Designing a nanobody against a Stephania Bet v I/Major latex protein domain-containing protein

Target sequence: MAQLSRQHVLEVESEIKCPADAFYDLLKNKIIDTPILFPEIYKSSKVLQGDGKSLGSVMHWVYVIDAKSDQYLEVKGKLTEADDEKRSLTYTAVGGDVLKTHKSFAARVSVTPKSKGSSIVKWSIIYEKLNEDDPNPLPYCDIFAGITSKYDAHFHNNHQVIN

Starting nanobody (VHH) sequence: QLQLQESGPGLVKPSETLSLTCTVSGGSISNAADVWGWIRQPPGKGLEWIGDIIYSGITSYNPSLENRVTISVDTSKNQFSLKLSSVTAADTAVYYCARARYLSYYSSGYDVRGQGTLVTVSS

Computed backbone of the complex, before any changes:
Amino acid sequence: MAQLSRQHVLEVESEIKCPADAFYDLLKNKIIDTPILFPEIYKSSKVLQGDGKSLGSVMHWVYVIDAKSDQYLEVKGKLTEADDEKRSLTYTAVGGDVLKTHKSFAARVSVTPKSKGSSIVKWSIIYEKLNEDDPNPLPYCDIFAGITSKYDAHFHNNHQVIN
Amino acid sequence: QLQLQESGPGLVKPSETLSLTCTVSGGSISNAADVWGWIRQPPGKGLEWIGDIIYSGITSYNPSLENRVTISVDTSKNQFSLKLSSVTAADTAVYYCARARYLSYYSSGYDVRGQGTLVTVSS
């Protein structure tokens, strides 16, 4: 017999050709710039509390679930984990549309070296559904993989000038 | 109108693989907000969620089935499919494919469902 509503995890991994420390630093310092780097999905952002980079910072994003949608969504995400040694960040929803369908919702990213100059980026969605019959938040897996892709492209665009 | 239709063999032998296809018509499977699911109902029991897929290929599976289940999508055919390996009589059920539109401030669950297809596991 299946358990009643409980905490779930969805994960998506991407390999990128970027050193782990460099990519982690880019994410940590520039996550507020998602509307610039990923404008198809992220429409605006601002820091509500803190500096946007340190534990306890609260940020606000306006986004769409799909590039063709005209339904704007919002989330207030609090940085609740920032572990520079493990290259891990956790953004916990403290407000917004995801909390209308979830008791809890958090996104964790970790960046792990794979080889010289390449890394694995793992996004984990950690959530509890309000209703067990609700679908899992798989569309957010695509959004977070998209963040990885756009930030990787940005990293390489900034480094291609030296070639 | 979006319509879903299950197809596949209605009889599967124990230890073999159950294979079903869901054909989507009246709309496109290629929508990032849509979650495509497989659900089943064994005789005399409630509905059991099997797993979901989005058109990019990302899946989530019922933990009790995850080592036997594969869900895949073929966007060029506007279809998604279910394979359940190593079946036993316990896998006899009506199988449904379904769509949920994932909107983060409401969830209506699966709002479109096929008619269902009975798959019997019997020797």

The target is a Bet v I/Major latex protein domain-containing protein from Stephania, or possibly one domain of it. Much of the site is a proline-rich loop and helix running from Asp133 to Asp142, which the binder meets with Val35, CDR2 and the start of CDR3. The binder's CDR1 also rests against target Ile65 and Asp66, while CDR3 extends toward target Gln71, Leu73, Asp97 and Lys100 through His102.

Residues are numbered sequentially along each chain, without an antibody numbering scheme. Every replacement is in the binder, and each trial is compared with the baseline, the best design so far. All structures and outcomes here are computed predictions, plausible but untested by experiment.

Trial 1. Problem: Would p.Val35Ile, in CDR1, be expected to hurt the binder's grip on the target? Solution: No, predicted binding holds about steady. Val35 lies against target Pro135 and Pro139, whereas isoleucine keeps only Pro139. Elsewhere, binder Ile54 leaves target Pro139, binder Tyr102 loses its hydrogen bond to target His102, and binder Tyr105 leaves target Leu73. The contacts do not explain why these losses cost so little. The baseline keeps valine.

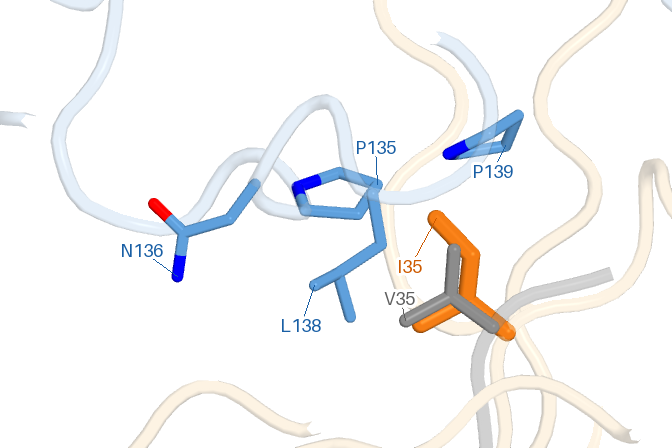
Close-up of p.Val35Ile, with the old side chain in gray, the new one in orange, and target Pro135, Asn136, Leu138 and Pro139 in blue. The close-ups each come from a single predicted structure, whose polar contacts are dashed; the text goes by what most predictions agree on, which may be fewer bonds.

Trial 2. Problem: Is p.Leu103Gly, in CDR3, predicted to strengthen or weaken binding? Solution: It is predicted to strengthen it. Leucine only grazes target Gln71 and Thr101, and glycine only grazes target Leu73. Binder Tyr105 even loses its packing against target Leu73 and Asp97, so added contact cannot account for the gain. Perhaps shedding a bulky side chain and freeing the backbone lets the loop settle more comfortably. Gly103 enters the baseline.

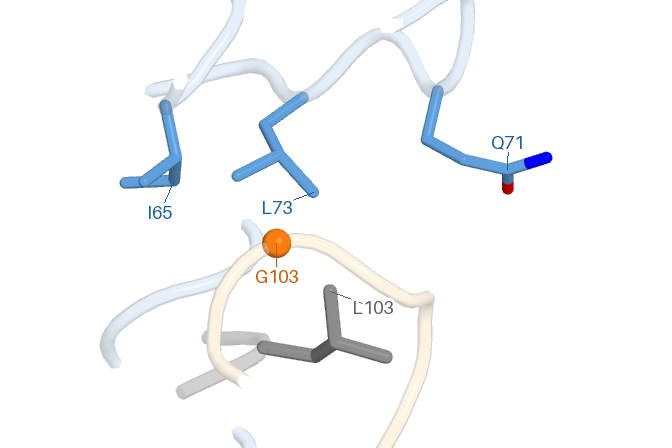
Close-up of p.Leu103Gly with target Ile65, Gln71 and Leu73.

Trial 3. Problem: The claim is that p.Tyr106Ser, in CDR3, gives a better predicted binder than the baseline. Agree or disagree? Solution: Agree, it binds better in the model. Tyrosine leans on target Lys100, while serine merely brushes target Thr101. Again the improvement comes with less contact. One possible reading is that the ring earns little here and a small polar group suits the edge of the site better. Ser106 is carried forward.

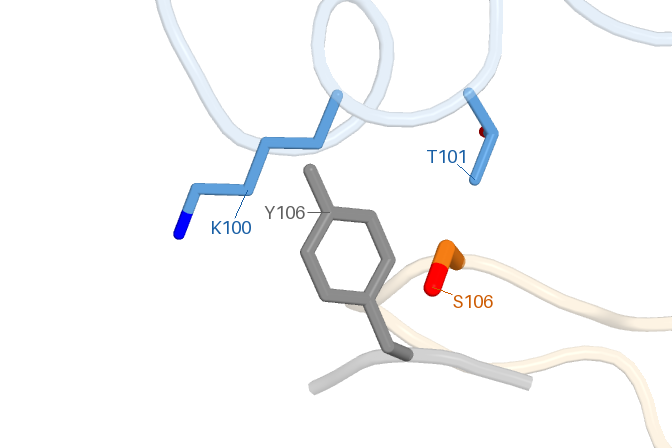
Close-up of p.Tyr106Ser with target Lys100 and Thr101.

Trial 4. Problem: Would p.Ser108Asp, in CDR3, hurt the binder's predicted grip? Solution: Yes, it is expected to weaken binding greatly. Ser108 sits in light contact with target Asp134, whereas aspartate finds no lasting partner on the target. A hydroxyl is a comfortable neighbour for a carboxylate, but a second negative charge is probably repelled. Serine stays.

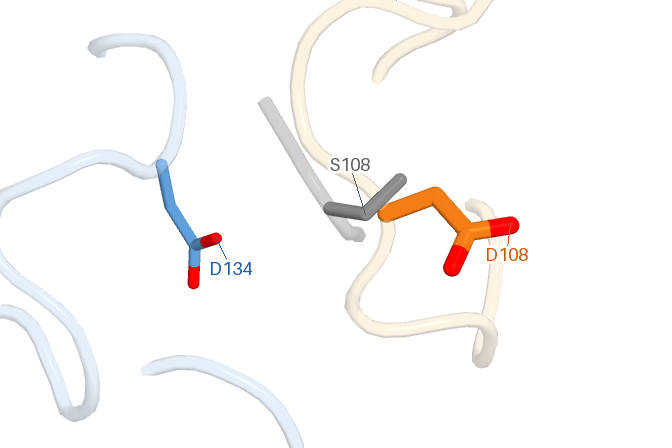
Close-up of p.Ser108Asp with target Asp134.

Trial 5. Problem: Is p.Ser108Pro predicted to strengthen or weaken binding? Solution: It is predicted to weaken it. Proline trades serine's light touch on target Asp134 for packing against target Thr101. Binder Asp52 also gains a hydrogen bond to the backbone of target Asn136, and binder Ser60 packs against that same residue. These gains do not explain the decline, though proline's rigid ring may bend CDR3 unfavorably. Both replacements here also remove the serine hydroxyl, which may matter in itself. The baseline is unchanged.

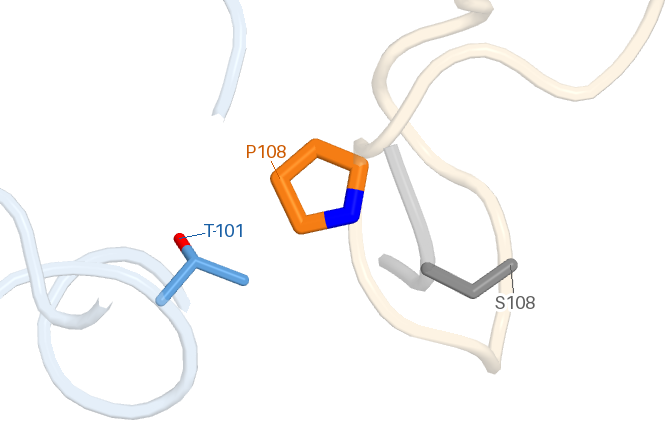
Close-up of p.Ser108Pro with target Thr101, the old binder laid onto the new pose.

Trial 6. Problem: The claim is that p.Tyr105Lys, in CDR3, improves on the baseline's predicted binding. Agree or disagree? Solution: Agree, modelled binding is far better. In this baseline Tyr105 only skims target Gln71, while lysine packs against target Leu73 and Asp97. Its long hydrocarbon stem plausibly suits the leucine and its positive tip the acidic aspartate, although no salt bridge appears in this structure. Lys105 joins Gly103 and Ser106 in the baseline.

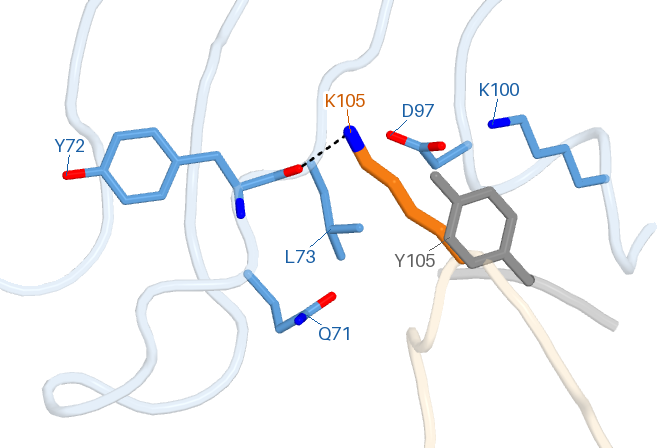
Close-up of p.Tyr105Lys with target Gln71, Tyr72, Leu73, Asp97 and Lys100.

Trial 7. Problem: Would p.Gly103Met be expected to loosen the binder's hold? Solution: Yes, predicted binding weakens. Glycine lies just within reach of target Ile65 and Leu73. Methionine makes only glancing contact with target Gln71 and Thr101, as the original leucine does. Both large hydrophobic residues thus trail glycine, which suggests that smallness or backbone freedom is what counts at this CDR3 position. Glycine is retained.

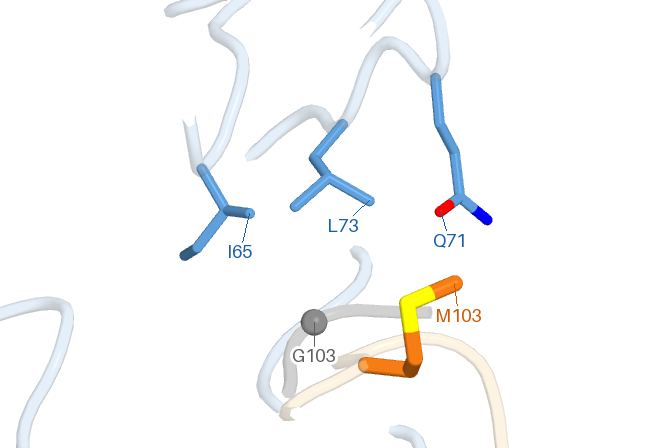
Close-up of p.Gly103Met with target Ile65, Gln71 and Leu73.

Trial 8. Problem: Is p.Ala32Ser, in CDR1, predicted to strengthen or weaken binding? Solution: It is predicted to weaken it. Ala32 packs against target Asp66 and makes a backbone hydrogen bond with it. Serine keeps both and adds a further hydrogen bond to that aspartate, while binder Ser60 gains contact with target Asn136. However, binder Ala33 comes away from target Ile65. The new polar bond, which must compete with water, may be worth less than the lost hydrophobic contact. Ala32 stays.

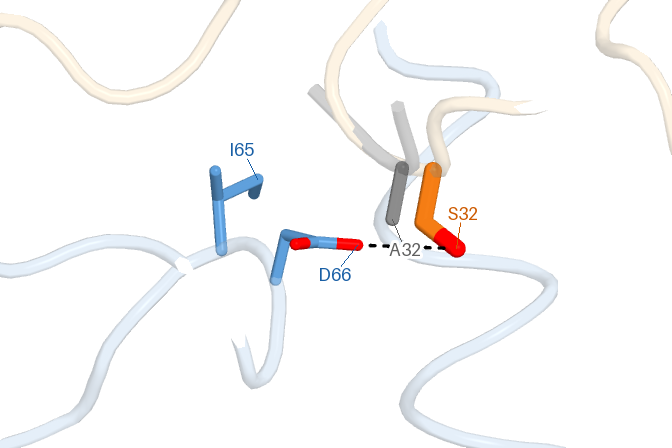
Close-up of p.Ala32Ser with target Ile65 and Asp66.

Trial 9. Problem: The claim is that p.Ile54Pro, in CDR2, makes a better predicted binder. Agree or disagree? Solution: Disagree; it is computed to bind far worse. Ile54 rests on Leu138, Pro139 and Asp142 of the target helix. The proline variant cannot be placed reliably on the target, so its contacts are unknown. Proline offers less hydrophobic reach and restricts the backbone, and either could undermine CDR2. The baseline stands.

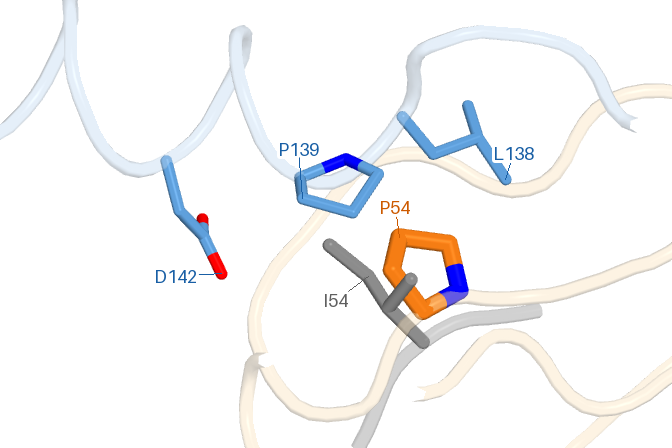
Close-up of p.Ile54Pro, the variant laid onto the baseline's pose, with target Leu138, Pro139 and Asp142.

Trial 10. Problem: Would p.Ala33Ile, in CDR1, hurt the modelled grip? Solution: Yes, predicted binding falls sharply. Isoleucine packs against target Ile65 just as alanine does, but neighbouring binder Ala32 loses its backbone hydrogen bond with target Asp66. The larger, branched side chain probably nudges CDR1 out of position without finding a new partner. Alanine is kept.

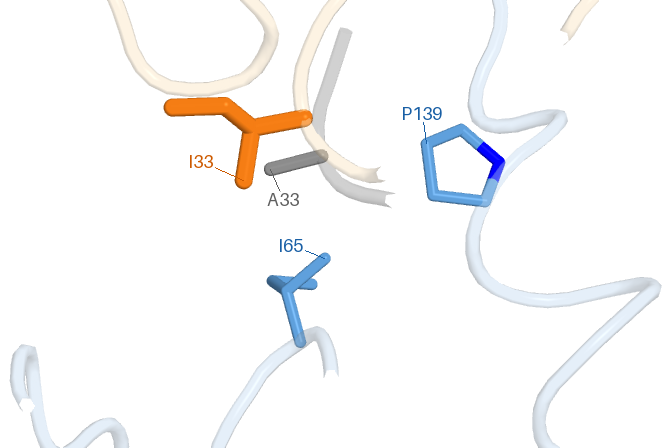
Close-up of p.Ala33Ile with target Ile65 and Pro139.

Trial 11. Problem: Is p.Ile54Leu predicted to strengthen or weaken binding? Solution: It is predicted to weaken it greatly. Leucine meets the same target residues as isoleucine, Leu138, Pro139 and Asp142, and binder Ile58 gains contact with that aspartate too. The contacts therefore leave the loss unexplained. Isoleucine branches next to the backbone, unlike leucine or proline, and that shape may be what supports CDR2 against the helix. Ile54 remains.

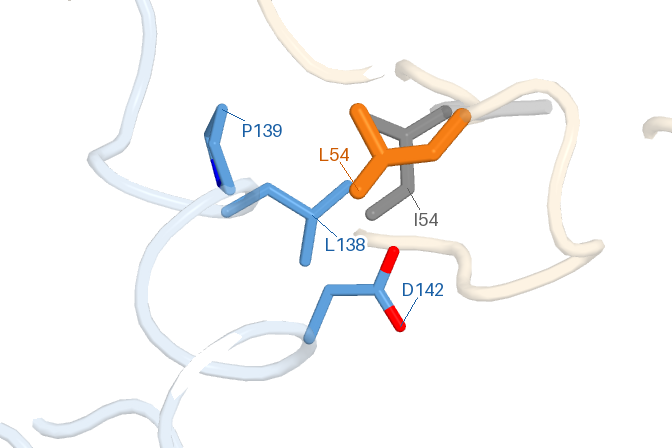
Close-up of p.Ile54Leu with target Leu138, Pro139 and Asp142.

Trial 12. Problem: The claim is that p.Ile53Asp, in CDR2, beats the baseline in predicted binding. Agree or disagree? Solution: Disagree; expected binding is far worse. Ile53 has only marginal contact with target Leu138, yet the aspartate variant yields no trustworthy arrangement of the complex. Isoleucine may serve mainly to brace the nanobody's own structure, where a charge would be disruptive. The replacement is discarded.

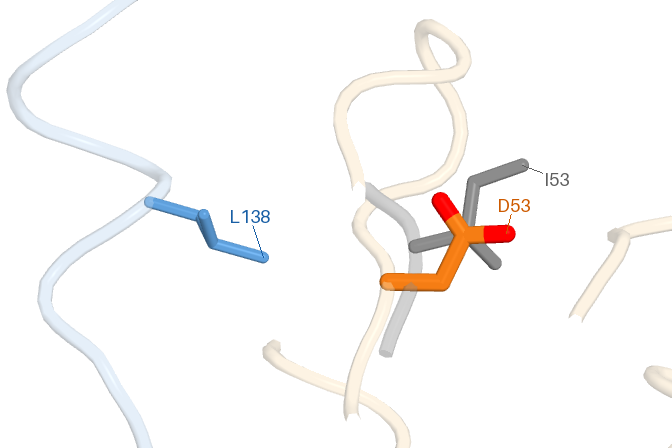
Close-up of p.Ile53Asp with target Leu138.

Trial 13. Problem: Would p.Lys105Val be expected to hurt the binder's grip? Solution: Yes, modelled binding becomes much weaker. Lysine's packing against target Leu73 and Asp97 disappears, and valine hardly reaches target Gln71, much like tyrosine in trial 6. Valine is short and tyrosine bulky, and neither is charged, so lysine's advantage may combine flexible reach with positive charge. Lys105 stays.

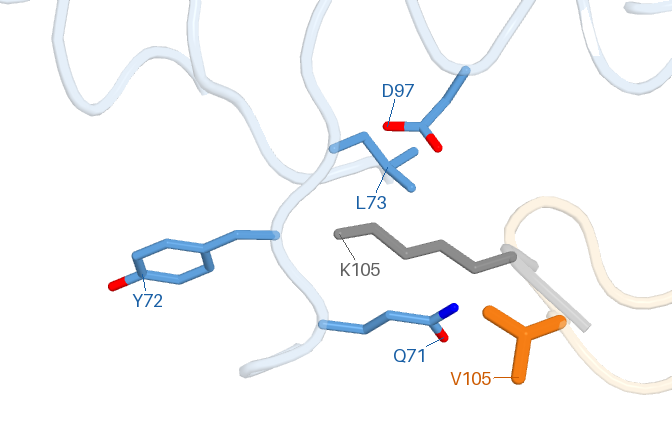
Close-up of p.Lys105Val with target Gln71, Tyr72, Leu73 and Asp97.

Trial 14. Problem: Is p.Ser60Leu, in CDR2, predicted to strengthen or weaken binding? Solution: Neither; predicted binding stays about the same. Serine hydrogen-bonds to target Asn136 and packs against target Leu138. Leucine gives up that bond but lies against both residues and target Leu10. Binder Asp52 gains a hydrogen bond to target Asn136 and contact with target Leu138, while binder Ile54 leaves target Asp142. Gains and losses seem to cancel, and the baseline keeps serine.

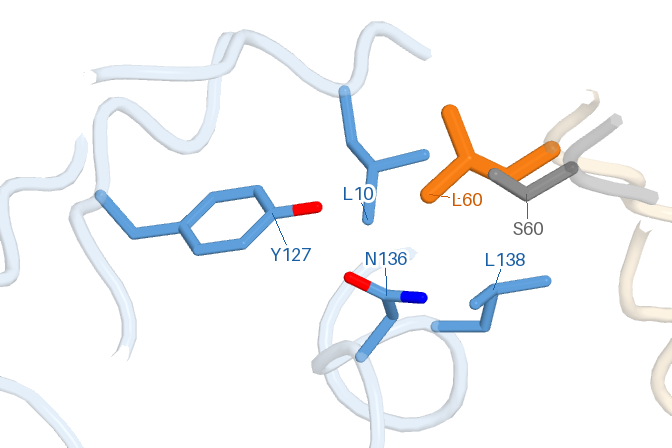
Close-up of p.Ser60Leu with target Leu10, Tyr127, Asn136 and Leu138.

Trial 15. Problem: The claim is that p.Tyr102Ala, in CDR3, gives a better predicted binder. Agree or disagree? Solution: Disagree; it binds worse in the model. Tyrosine hydrogen-bonds to target His102 and nestles among that histidine and target Pro135, Asn136, Pro137, Pro139 and Tyr140. Alanine retains only Pro139. Binder Ala32 also loses its backbone bond with target Asp66, and binder Ile54 and Ser60 leave target Asp142 and Leu138, respectively. In return, binder Lys105 forms a salt bridge with target Asp97, and binder Asp52 engages target Asn136 and Leu138. This apparently cannot replace an aromatic ring, a good partner for prolines. Tyr102 is kept.

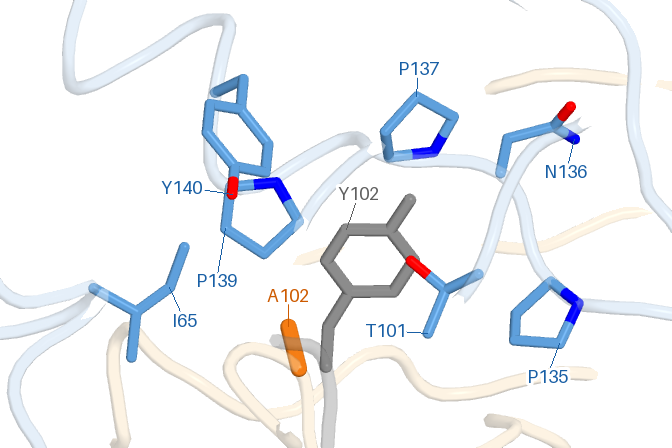
Close-up of p.Tyr102Ala with target residues including Pro135, Asn136, Pro137, Pro139 and Tyr140.

The best design overall is the baseline reached in trial 6, carrying p.Leu103Gly, p.Tyr105Lys and p.Tyr106Ser. It is predicted to bind far better than the starting nanobody. Its interface is modelled with confidence, and in the final structure the contact between binder Ser108 and target Asp134 appears as a hydrogen bond.

Final sequence: QLQLQESGPGLVKPSETLSLTCTVSGGSISNAADVWGWIRQPPGKGLEWIGDIIYSGITSYNPSLENRVTISVDTSKNQFSLKLSSVTAADTAVYYCARARYGSKSSSGYDVRGQGTLVTVSS

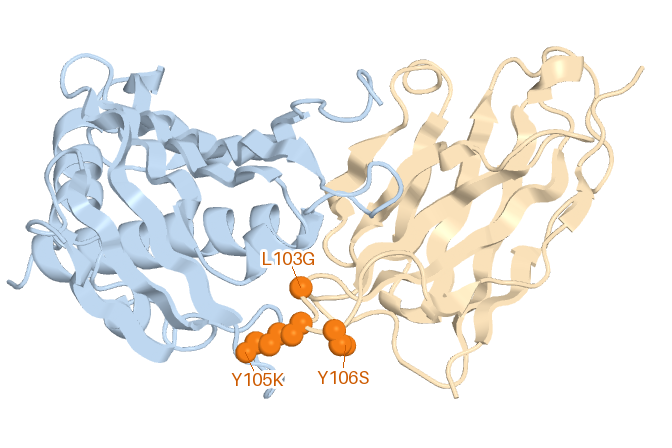
The whole final complex, with the target in pale blue, the binder in pale orange and the side chains that differ from the start as orange spheres.

Against this target, the predictions favor a binder that covers the proline-rich loop and helix with tyrosine at 102 and isoleucine at 54, supported by isoleucine at 53. They favor alanines at 32 and 33 beside target Asp66 and Ile65. In CDR3 they prefer a long, positive lysine at 105 reaching target Leu73 and Asp97, with glycine at 103 and small, polar serines at 106 and 108. Binder position 35 tolerates isoleucine and position 60 leucine, without predicted gain. Binder Ser56, Ile58 and Ala100 also contact the target, but their preferences are untested.

The predictions disfavor aspartate at binder positions 53 or 108, proline at 54 or 108, leucine at 54, serine at 32, hydrophobic bulk at 33 or 103, alanine at 102, valine at 105, and tyrosine at 105 or 106. Extra contacts alone do not reliably improve predicted binding, so each replacement is best judged by what it may disturb as well as by what it adds.